The target was a DUF3224 domain-containing protein from Thermosporothrix.

Target sequence: MGKRCTSNFKVISWEPQPYDEPEKGATLYRTDLKKVFSGALEAESTVCMLSCESEDGKGYVATERITGRLGERFGSFVVQHGGAMEGDKLVETFGYIVPGSGTDELRGLKGRCSFEHTEQAALFHLDYEFEA

Starting antibody Fv, with heavy (HC) and light (LC) chains each numbered sequentially: VH: EVQLVESGGGLVQPGGSLRLSCAASGYSFSFSAPHWVRQAPGKGLEWVGYNIPIYDYTNYNEKFKGRFTISSDKSKNTAYLQMNSLRAEDTAVYYCSRERFFLHQTYWGQGTLVTVSS VL: DIQMTQSPSSLSASVGDRVTITCRASQAVRKNRAWYQQKPGKAPKLLIYSAYKLHTGVPSRFSGSGSGTDFTLTISSLQPEDFATYYCQEFHGGLFTFGQGTKVEIK

Folding the sequences together gives this model.
């Protein structure tokens, strides 16, 4: 039986490094971030994000290790996620729990995730279950 | 054409507050990191901080933490610098600037003068 | 905090001279470095980014080099329009730091 939860998050560090700056074309970045989560998930995370950025659009992929407490279970897990924008329009998004990444009480965790930015909040949505 | 226009400078008494605005035109505000940089009369450039609107993340020169707040309004394509508890040494021209792709300040406004004096 | 020390603080030179400005960080860091030119009463302009790359429209007489704690800006043949103050900048740990500036005066 699957569960759905929503948590708030904040970015608490942001360290971009350009790694491909062509004279023509979009710049590629590696950005290291850290986040804190509150609500259904009480946790912190580290993120390695790779992005392609231009005035006409943006895209990213990320690998993120989340460590803390999901409900009553403590441990860590990894999500991979990404998205694309044309101008200000979101045109693509994905997110999932990497199979086999759960540790401790989070072993067997699987599912999907998404990140949402509203004017009021930054939200993390997790649809998950545990393998028996 | 990219333009950055600062406004809101002027004369203010010590202990007072002032909010500076930086209106951007000529391209999308998304994923940009507006910076504030100041220059006291006859002195060099001093970085104040930046905001990343999509992440709701702000980073500051430690010297200004607690007194200055940087924010932005994506719908108005505008960045803000709120300055509180102003002191005489805060007298400077305040520039906003933006990196085209995050790190190097490619676009600069003309600056707005803040004078803190009784 | 990372300190950026430029040398010299000022210099005078003739048109055609080779000019070198050095910027030293207080710690060895692996981050991007930039150079800016500022003329009196004007906003700064980006000259060099990523330590050695010329920004669009910057004349080829400008060049950047160096790594680690030290890097330099060189003007191979100084022109009258190069009268300005030059600032180095470093990004490290999410923070930006400017050098104190180097004023270049044309004789």
């Amino acid at each position: 039986m699957g569960k759905r939860c929503t948590s708030n998050f904040k970015v608490i560090s942001w360290e971009p490094q350009p790694y491909d700056e062509p004279e023509k074309g979009a710049t590629l970045y590696r950005t290291d971030l850290k986040k804190v989560f509150s609500g259904a998930l009480e946790a912190e995370s580290t993120v390695c994000m790779l992005s392609c950025e231009s005035e006409d659009g943006k895209g990213y992929v990320a690998t993120e290790r989340i460590t803390g407490r999901l409900g009553e279970r403590f441990g860590s897990f990894v999500v991979q996620h990404g998205g694309a924008m044309e101008g200000d329009k979101l045109v693509e998004t994905f997110g999932y729990i990497v199979p086999g990444s759960g540790t401790d009480e989070l072993r067997g965790l699987k599912g999907r995730c998404s990140f949402e930015h509203t004017e009021q909040a930054a939200l993390f949505h997790l649809d998950y279950e545990f393998e028996a | 054409e990219v333009q950055l226009v600062e406004s809101g400078g002027g004369l203010v008494q010590p202990g007072g507050s002032l909010r500076l605005s930086c209106a951007a035109s000529g391209y999308s505000f998304s994923f940009s990191a507006p910076h504030w940089v100041r220059q006291a009369p006859g002195k060099g450039l001093e970085w104040v901080g930046y905001n990343i609107p999509i992440y709701d993340y702000t980073n500051y020169n430690e010297k200004f933490k607690g007194r200055f707040t940087i924010s932005s309004d994506k719908s108005k394509n505008t960045a803000y610098l709120q300055m509180n508890s102003l002191r005489a040494e805060d007298t400077a021209v305040y520039y906003c600037s933006r990196e085209r792709f995050f790190l190097h300040q490619t676009y600069w406004g003309q600056g707005t003068l803040v004078t803190v004096s009784s | 905090d990372i300190q950026m020390t430029q040398s010299p603080s000022s210099l005078s030179a003739s048109v055609g001279d080779r000019v070198t400005i050095t910027c030293r960080a207080s710690q060895a860091v692996r981050k991007n470095r930039a150079w800016y030119q500022q003329k009196p009463g004007k906003a700064p302009k980006l000259l060099i980014y990523s330590a050695y790359k010329l920004h669009t429209g910057v004349p080829s007489r400008f060049s950047g080099s160096g790594s680690g704690t030290d890097f330099t800006l060189t003007i191979s043949s100084l022109q009258p329009e190069d009268f300005a103050t030059y600032y180095c900048q470093e990004f490290h740990g999410g923070l930006f730091t400017f050098g104190q500036g180097t004023k270049v005066e044309i004789k």

All structures and binding effects described here were computed and would need experiments to confirm them.

## Trial 1: HC 30

After HC S30N, the binder was predicted to bind about as before. This CDR-H1 serine had no stable contact, and the longer asparagine only grazed target K58, M85 and D88, apparently too lightly to matter. The starting design remained the parent.

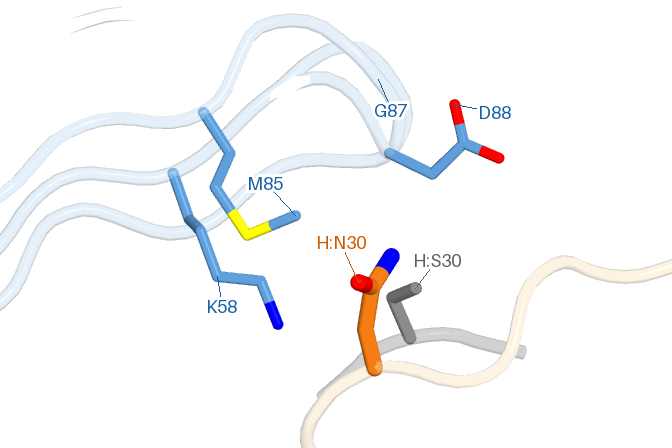
HC S30N near target K58, M85 and D88, with the old side chain gray, the new one orange and target residues blue. The close-ups each come from a single predicted structure, whose polar contacts are dashed; the discussion ignores those that don't recur across predictions.

## Trial 2: LC 94

Put simply, LC G94N made the binder stick more tightly in the model. In CDR-L3, glycine had brushed target E15, while asparagine lightly touched W14, E15 and P16. Target P18 also exchanged partners, from HC L103 to LC R30. Such light contacts hardly explained the gain, although replacing a flexible glycine may have steadied the loop. This design became the parent.

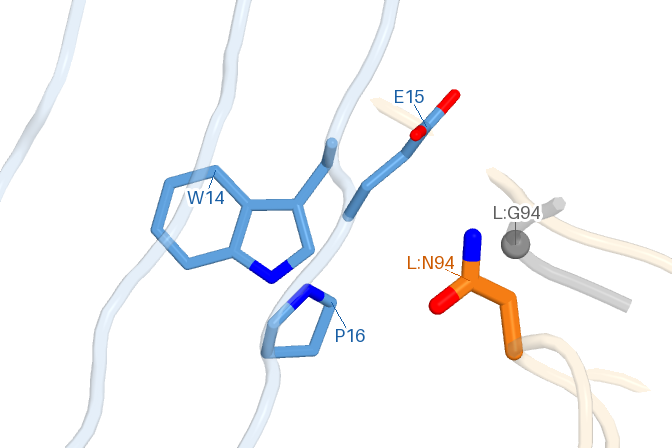
LC G94N beside target W14, E15 and P16.

## Trial 3: HC 31, HC 56 and LC 53

Here HC F31S + HC D56A + LC K53R was examined, and predicted binding was diminished. Serine in CDR-H1 lost the phenylalanine's packing on target M85 and its backbone hydrogen bond to K58. Alanine in CDR-H2 gave up a faint contact with target K10. Arginine in CDR-L2 kept a hydrogen bond to the target P22 backbone and added one to G25, but left E23. Lost packing may have outweighed the added bond.

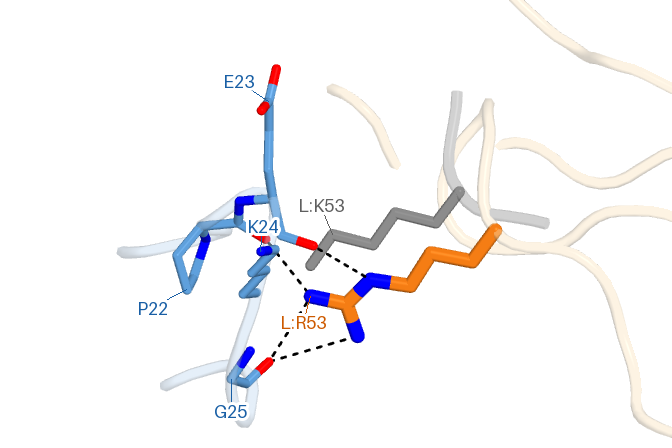
LC K53R with target P22, E23 and G25.

## Trial 4: HC 103

Computed binding after HC L103M remained comparable. Both leucine and methionine at this CDR-H3 position only skimmed target Y29, so one hydrophobic side chain seemed to serve as well as the other. The parent was retained.

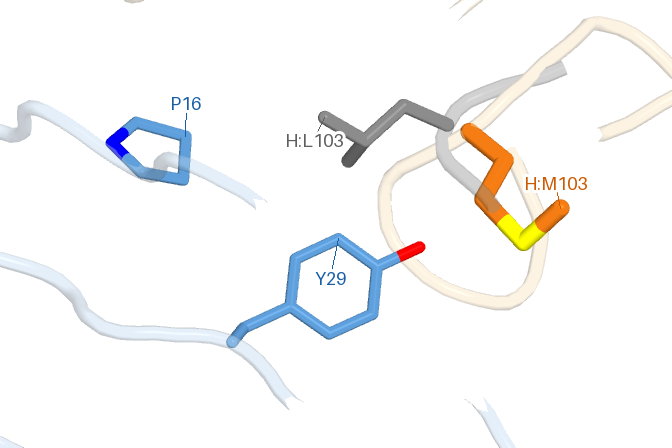
HC L103M near target P16 and Y29.

## Trial 5: HC 31, 100 and 102

After HC F31W + HC R100K + HC F102I, the binder was expected to bind much like the parent, which stayed in place. Tryptophan in CDR-H1 packed against target K58 and M85. In CDR-H3, lysine formed a salt bridge with target E55, replacing arginine's hydrogen bond to that residue's backbone. Isoleucine kept the backbone hydrogen bond to target Y29 and packed against P16, Y29 and E53. Each substitution preserved its chemical class, which may explain the tolerance.

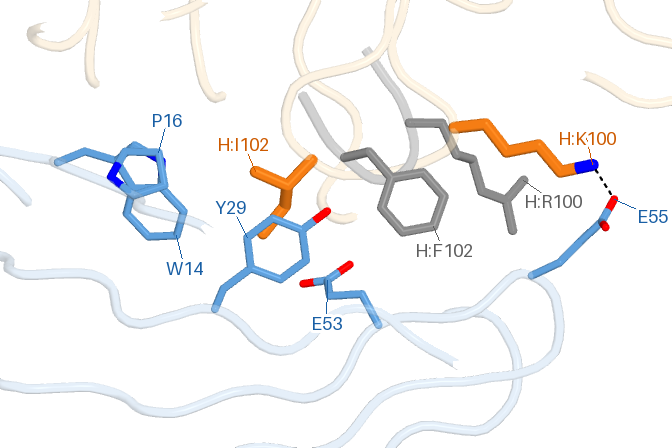
HC F102I + HC R100K near target Y29, E53 and E55, with the old binder laid onto the new pose.

## Trial 6: LC 31

Put simply, LC K31R left the modelled grip as it was. The CDR-L1 lysine had packed against target E21, which arginine only brushed. A positive charge remained near the glutamate, perhaps making the exact fit unimportant. The substitution was not kept.

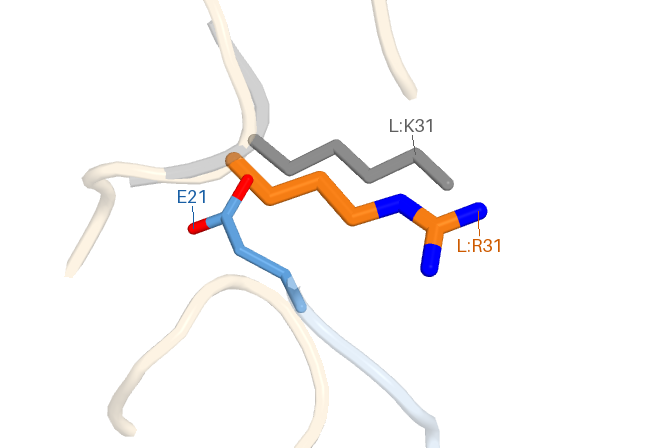
LC K31R beside target E21.

## Trial 7: HC 50, 55 and 57

Here HC Y50N + HC Y55R + HC Y57V was examined, and predicted binding was greatly diminished. Among these CDR-H2 tyrosines, HC Y50 had grazed target W14, HC Y55 had packed on V11, W14 and H117, and HC Y57 had covered the strand from V11 to W14. The variant could not be placed reliably, so its contacts were unknown. Removing three rings together probably dismantled a broad packing surface.

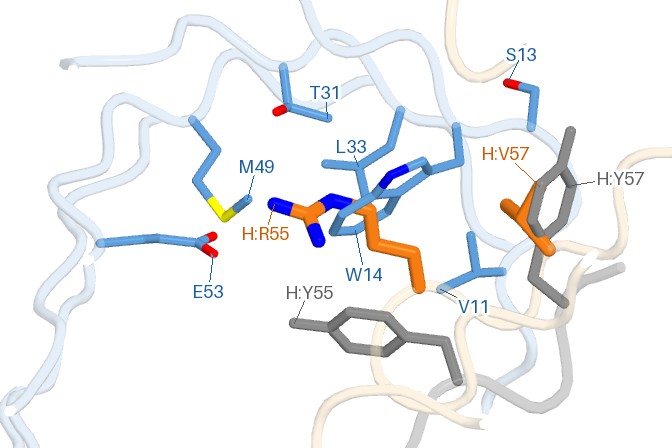
HC Y55R + HC Y57V near target V11, S13 and W14, with the variant laid onto the earlier design's pose.

## Trial 8: HC 102, LC 31 and LC 50

Computed binding after HC F102N + LC K31R + LC S50L deteriorated. Asparagine in CDR-H3 lost the backbone hydrogen bond to target Y29 and made only glancing contact with Y29 and E53. LC R31 lost touch with target E21, while leucine in CDR-L2 packed on P18 and E21, where serine had grazed T27. Since LC K31R alone had been neutral, suspicion fell on the other two, particularly the small polar residue replacing a hydrophobic one.

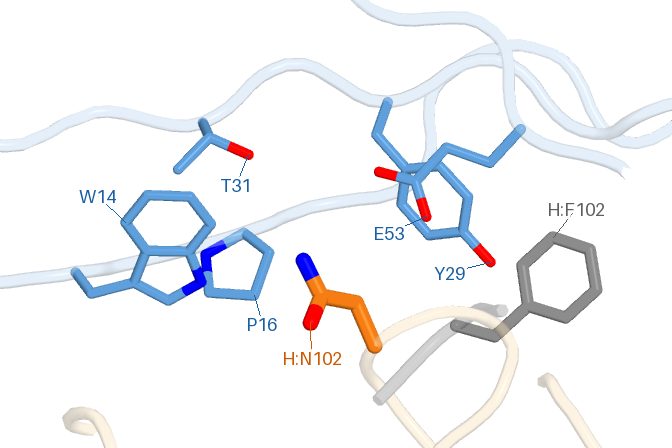
HC F102N near target Y29 and E53, with the old binder laid onto the new pose.

## Trial 9: HC 55, LC 32 and LC 56

After HC Y55V + LC N32R + LC T56N, the binder was predicted to bind more loosely. Valine still packed on target V11 and W14 but no longer reached H117. Arginine in CDR-L1 packed on target P18, replacing light contacts with P18 and E21, and asparagine in CDR-L2 lost a faint contact with E55. The tyrosine's reach may have mattered, though its effect was not isolated.

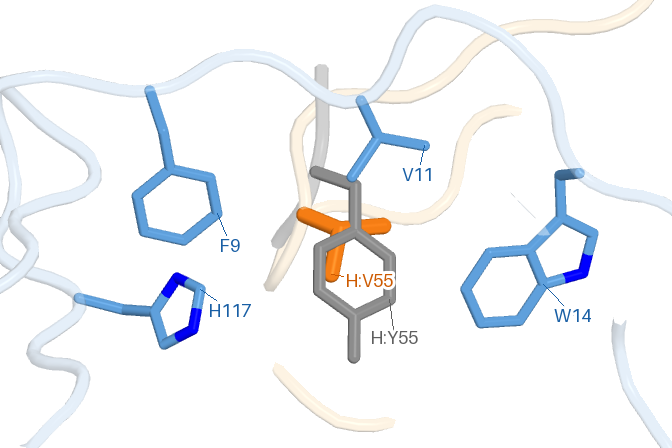
HC Y55V with target V11, W14 and H117.

## Trial 10: HC 100, HC 102 and LC 32

Put simply, HC R100W + HC F102L + LC N32Q tightened the modelled binding. Tryptophan preserved arginine's packing and hydrogen bond at target E55 and added a backbone hydrogen bond to K58, suggesting that a positive charge was dispensable there. Leucine packed on target W14, P16, Y29 and E53, with backbone hydrogen bonds to both Y29 and E53. Glutamine, one carbon longer than asparagine, turned light touches into packing on target P18 and a hydrogen bond to E21. Any of these could have contributed, and all three entered the new parent.

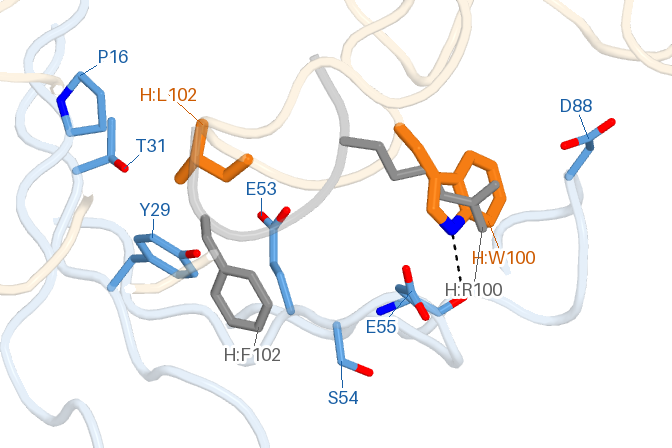
HC R100W + HC F102L among target P16, Y29, E53 and E55.

## Trial 11: HC 28, HC 102 and LC 50

Here HC S28T + HC L102I + LC S50R was examined, and expected binding was diminished. Threonine in CDR-H1 packed on target D88, which serine had grazed, and arginine hydrogen-bonded to T27 and the P22 and G25 backbones. However, isoleucine kept only the packing on target P16 and Y29, losing both backbone hydrogen bonds, and HC W100 lost its bonds to E55 and K58. CDR-H3 seemed to have been unseated. Isoleucine had kept the target Y29 bond in trial 5, so its shape alone was an insufficient explanation.

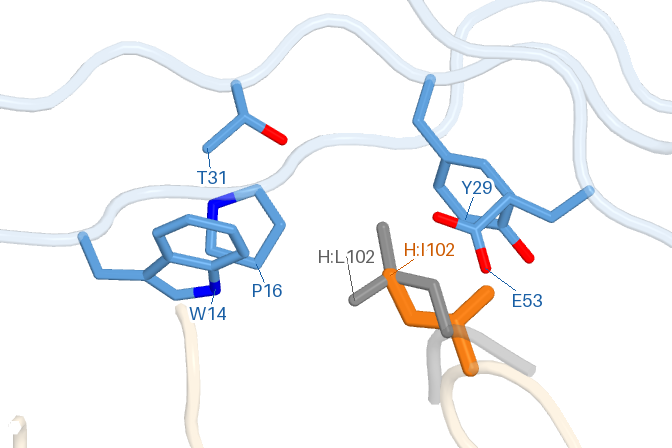
HC L102I near target W14, P16, Y29 and E53.

## Trial 12: HC 34, HC 101 and LC 31

Computed binding after HC P34I + HC F101T + LC K31R improved. Neither proline nor isoleucine at HC 34 in CDR-H1 made stable target contact. Threonine in CDR-H3 kept packing on target S54 and E55 but left E53, and LC R31 lost lysine's hydrogen bond to the E21 backbone. These local changes did not explain the gain. Elsewhere, HC F31 moved from target M85 and L90 toward T118, and HC S30 gained packing and a hydrogen bond at E119. Removing proline may have let CDR-H1 resettle, but this was not tested separately. All three were carried into the new parent.

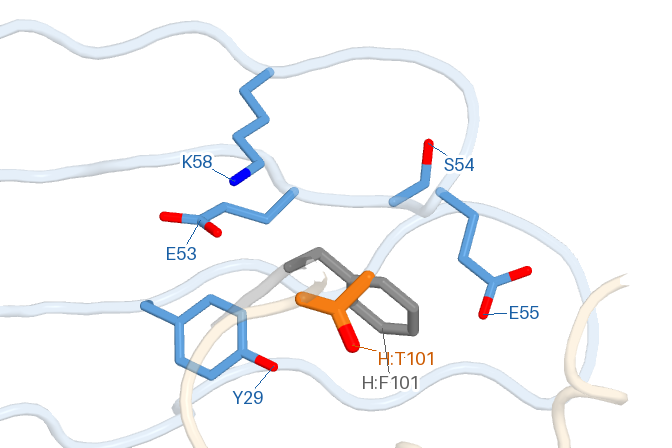
HC F101T beside target E53, S54 and E55.

## Trial 13: HC 103, LC 91 and LC 93

After HC L103D + LC F91Y + LC G93R, the binder was expected to bind more weakly. Aspartate exchanged leucine's packing on target P16 and Y29 for a hydrogen bond to Y29, and neighboring HC L102 lost its backbone bond there. In CDR-L3, tyrosine only brushed target P16, where phenylalanine had packed, and arginine grazed E15, where glycine had no contact. Added polarity probably suited the target's proline and aromatic rings poorly.

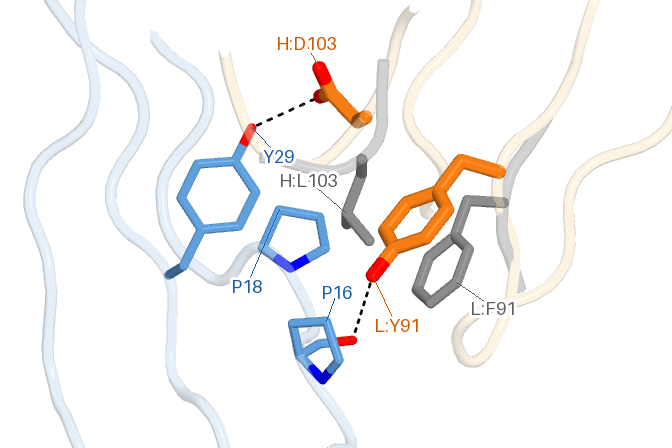
HC L103D + LC F91Y around target P16, P18 and Y29.

## Trial 14: HC 31, LC 33 and LC 92

Put simply, HC F31Y + LC R33L + LC H92A made the binder stick far less tightly in the model. Tyrosine packed on target M85 instead of H117 and T118, while HC S30 lost E119 and HC I54 lost A121. Leucine in CDR-L1 dropped a faint contact with target E21, and LC 92 in CDR-L3 had no stable contact before or after. The CDR-H1 shift may have been costly, but the LC substitutions could also have disturbed the loops from within.

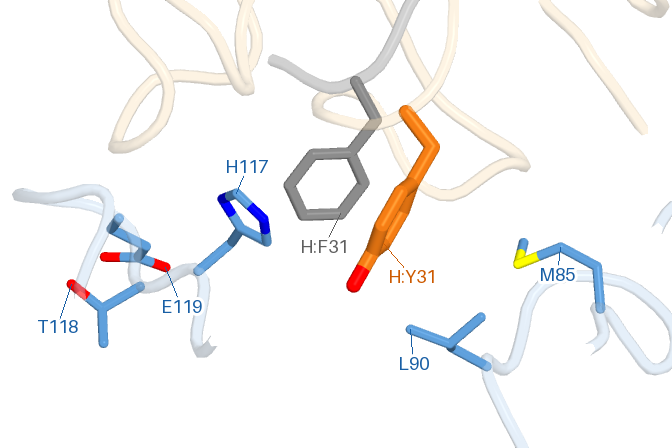
HC F31Y with target M85, H117, T118 and E119.

## Trial 15: LC 93

Here LC G93R was examined alone, and predicted binding was essentially unaffected. Neither residue made stable target contact, and the parent was retained. This suggested that the loss in trial 13 came from HC L103D, LC F91Y or both.

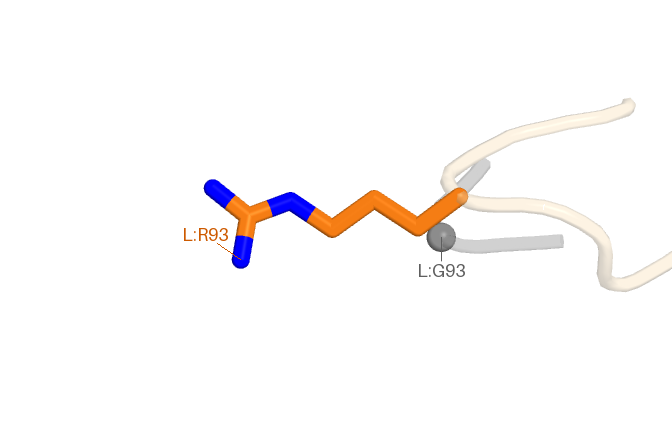
LC G93R, with no target residue close enough to be drawn.

## Trial 16: HC 31, HC 57 and LC 55

Computed binding after HC F31H + HC Y57F + LC H55T deteriorated. HC H31 left target H117 and T118 for M85 and a backbone hydrogen bond to K58, and the contacts with E119 and A121 were again lost. Threonine in CDR-L2 gave up histidine's packing and hydrogen bond to target E55. HC F57 retained the packing along target V11 to W14, making the missing hydroxyl the least likely cause.

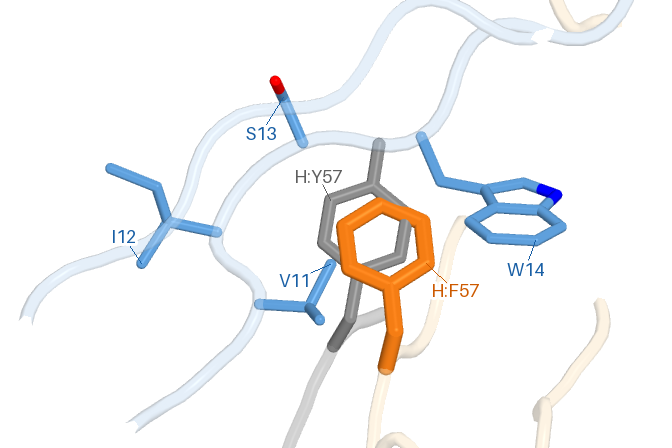
HC Y57F along target V11, I12, S13 and W14.

## What the predictions favored

The best design came from trial 12 and was predicted to bind far better than the start, with a confidently modelled interface. It carried HC P34I + HC R100W + HC F101T + HC F102L + LC K31R + LC N32Q + LC G94N.

Final sequence: VH: EVQLVESGGGLVQPGGSLRLSCAASGYSFSFSAIHWVRQAPGKGLEWVGYNIPIYDYTNYNEKFKGRFTISSDKSKNTAYLQMNSLRAEDTAVYYCSREWTLLHQTYWGQGTLVTVSS VL: DIQMTQSPSSLSASVGDRVTITCRASQAVRRQRAWYQQKPGKAPKLLIYSAYKLHTGVPSRFSGSGSGTDFTLTISSLQPEDFATYYCQEFHGNLFTFGQGTKVEIK

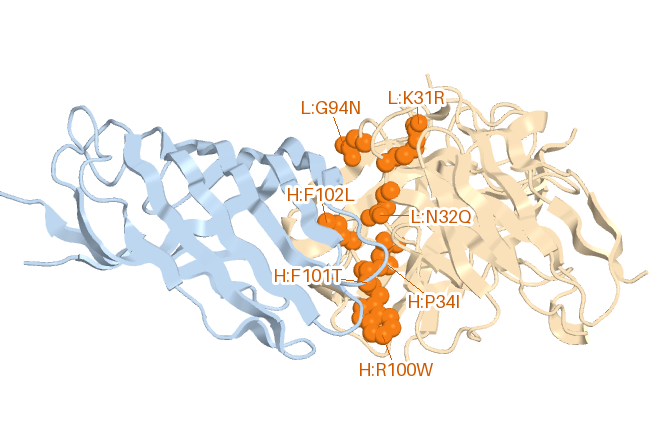
The final complex, with the target pale blue, the binder pale orange and side chains differing from the start as orange spheres.

The predictions favored aromatic rings at HC 55 and 57 over the target strand from V11 to W14, and hydrophobic side chains at HC 102, HC 103 and LC 91 around target P16 and Y29. Leucine at HC 102, with its backbone bonded to target Y29, featured in the best designs. Target E55 was held by HC W100, HC T101, LC H55 and LC T56, without a salt bridge. HC S30 and HC F31 engaged the target's H117 to E119 segment.

Polar side chains suited the remaining contacts: LC Q32 hydrogen-bonded to target Y29, LC S50 to T27, and LC K53 and LC N94 to the target backbone.

Although the evidence came from combined substitutions, the predictions argued against stripping the CDR-H2 rings, placing polar residues at HC 102 or 103, enlarging LC 50, or drawing HC 31 away from target T118. An added hydrogen bond was no assurance of better predicted binding when packing was lost along with it.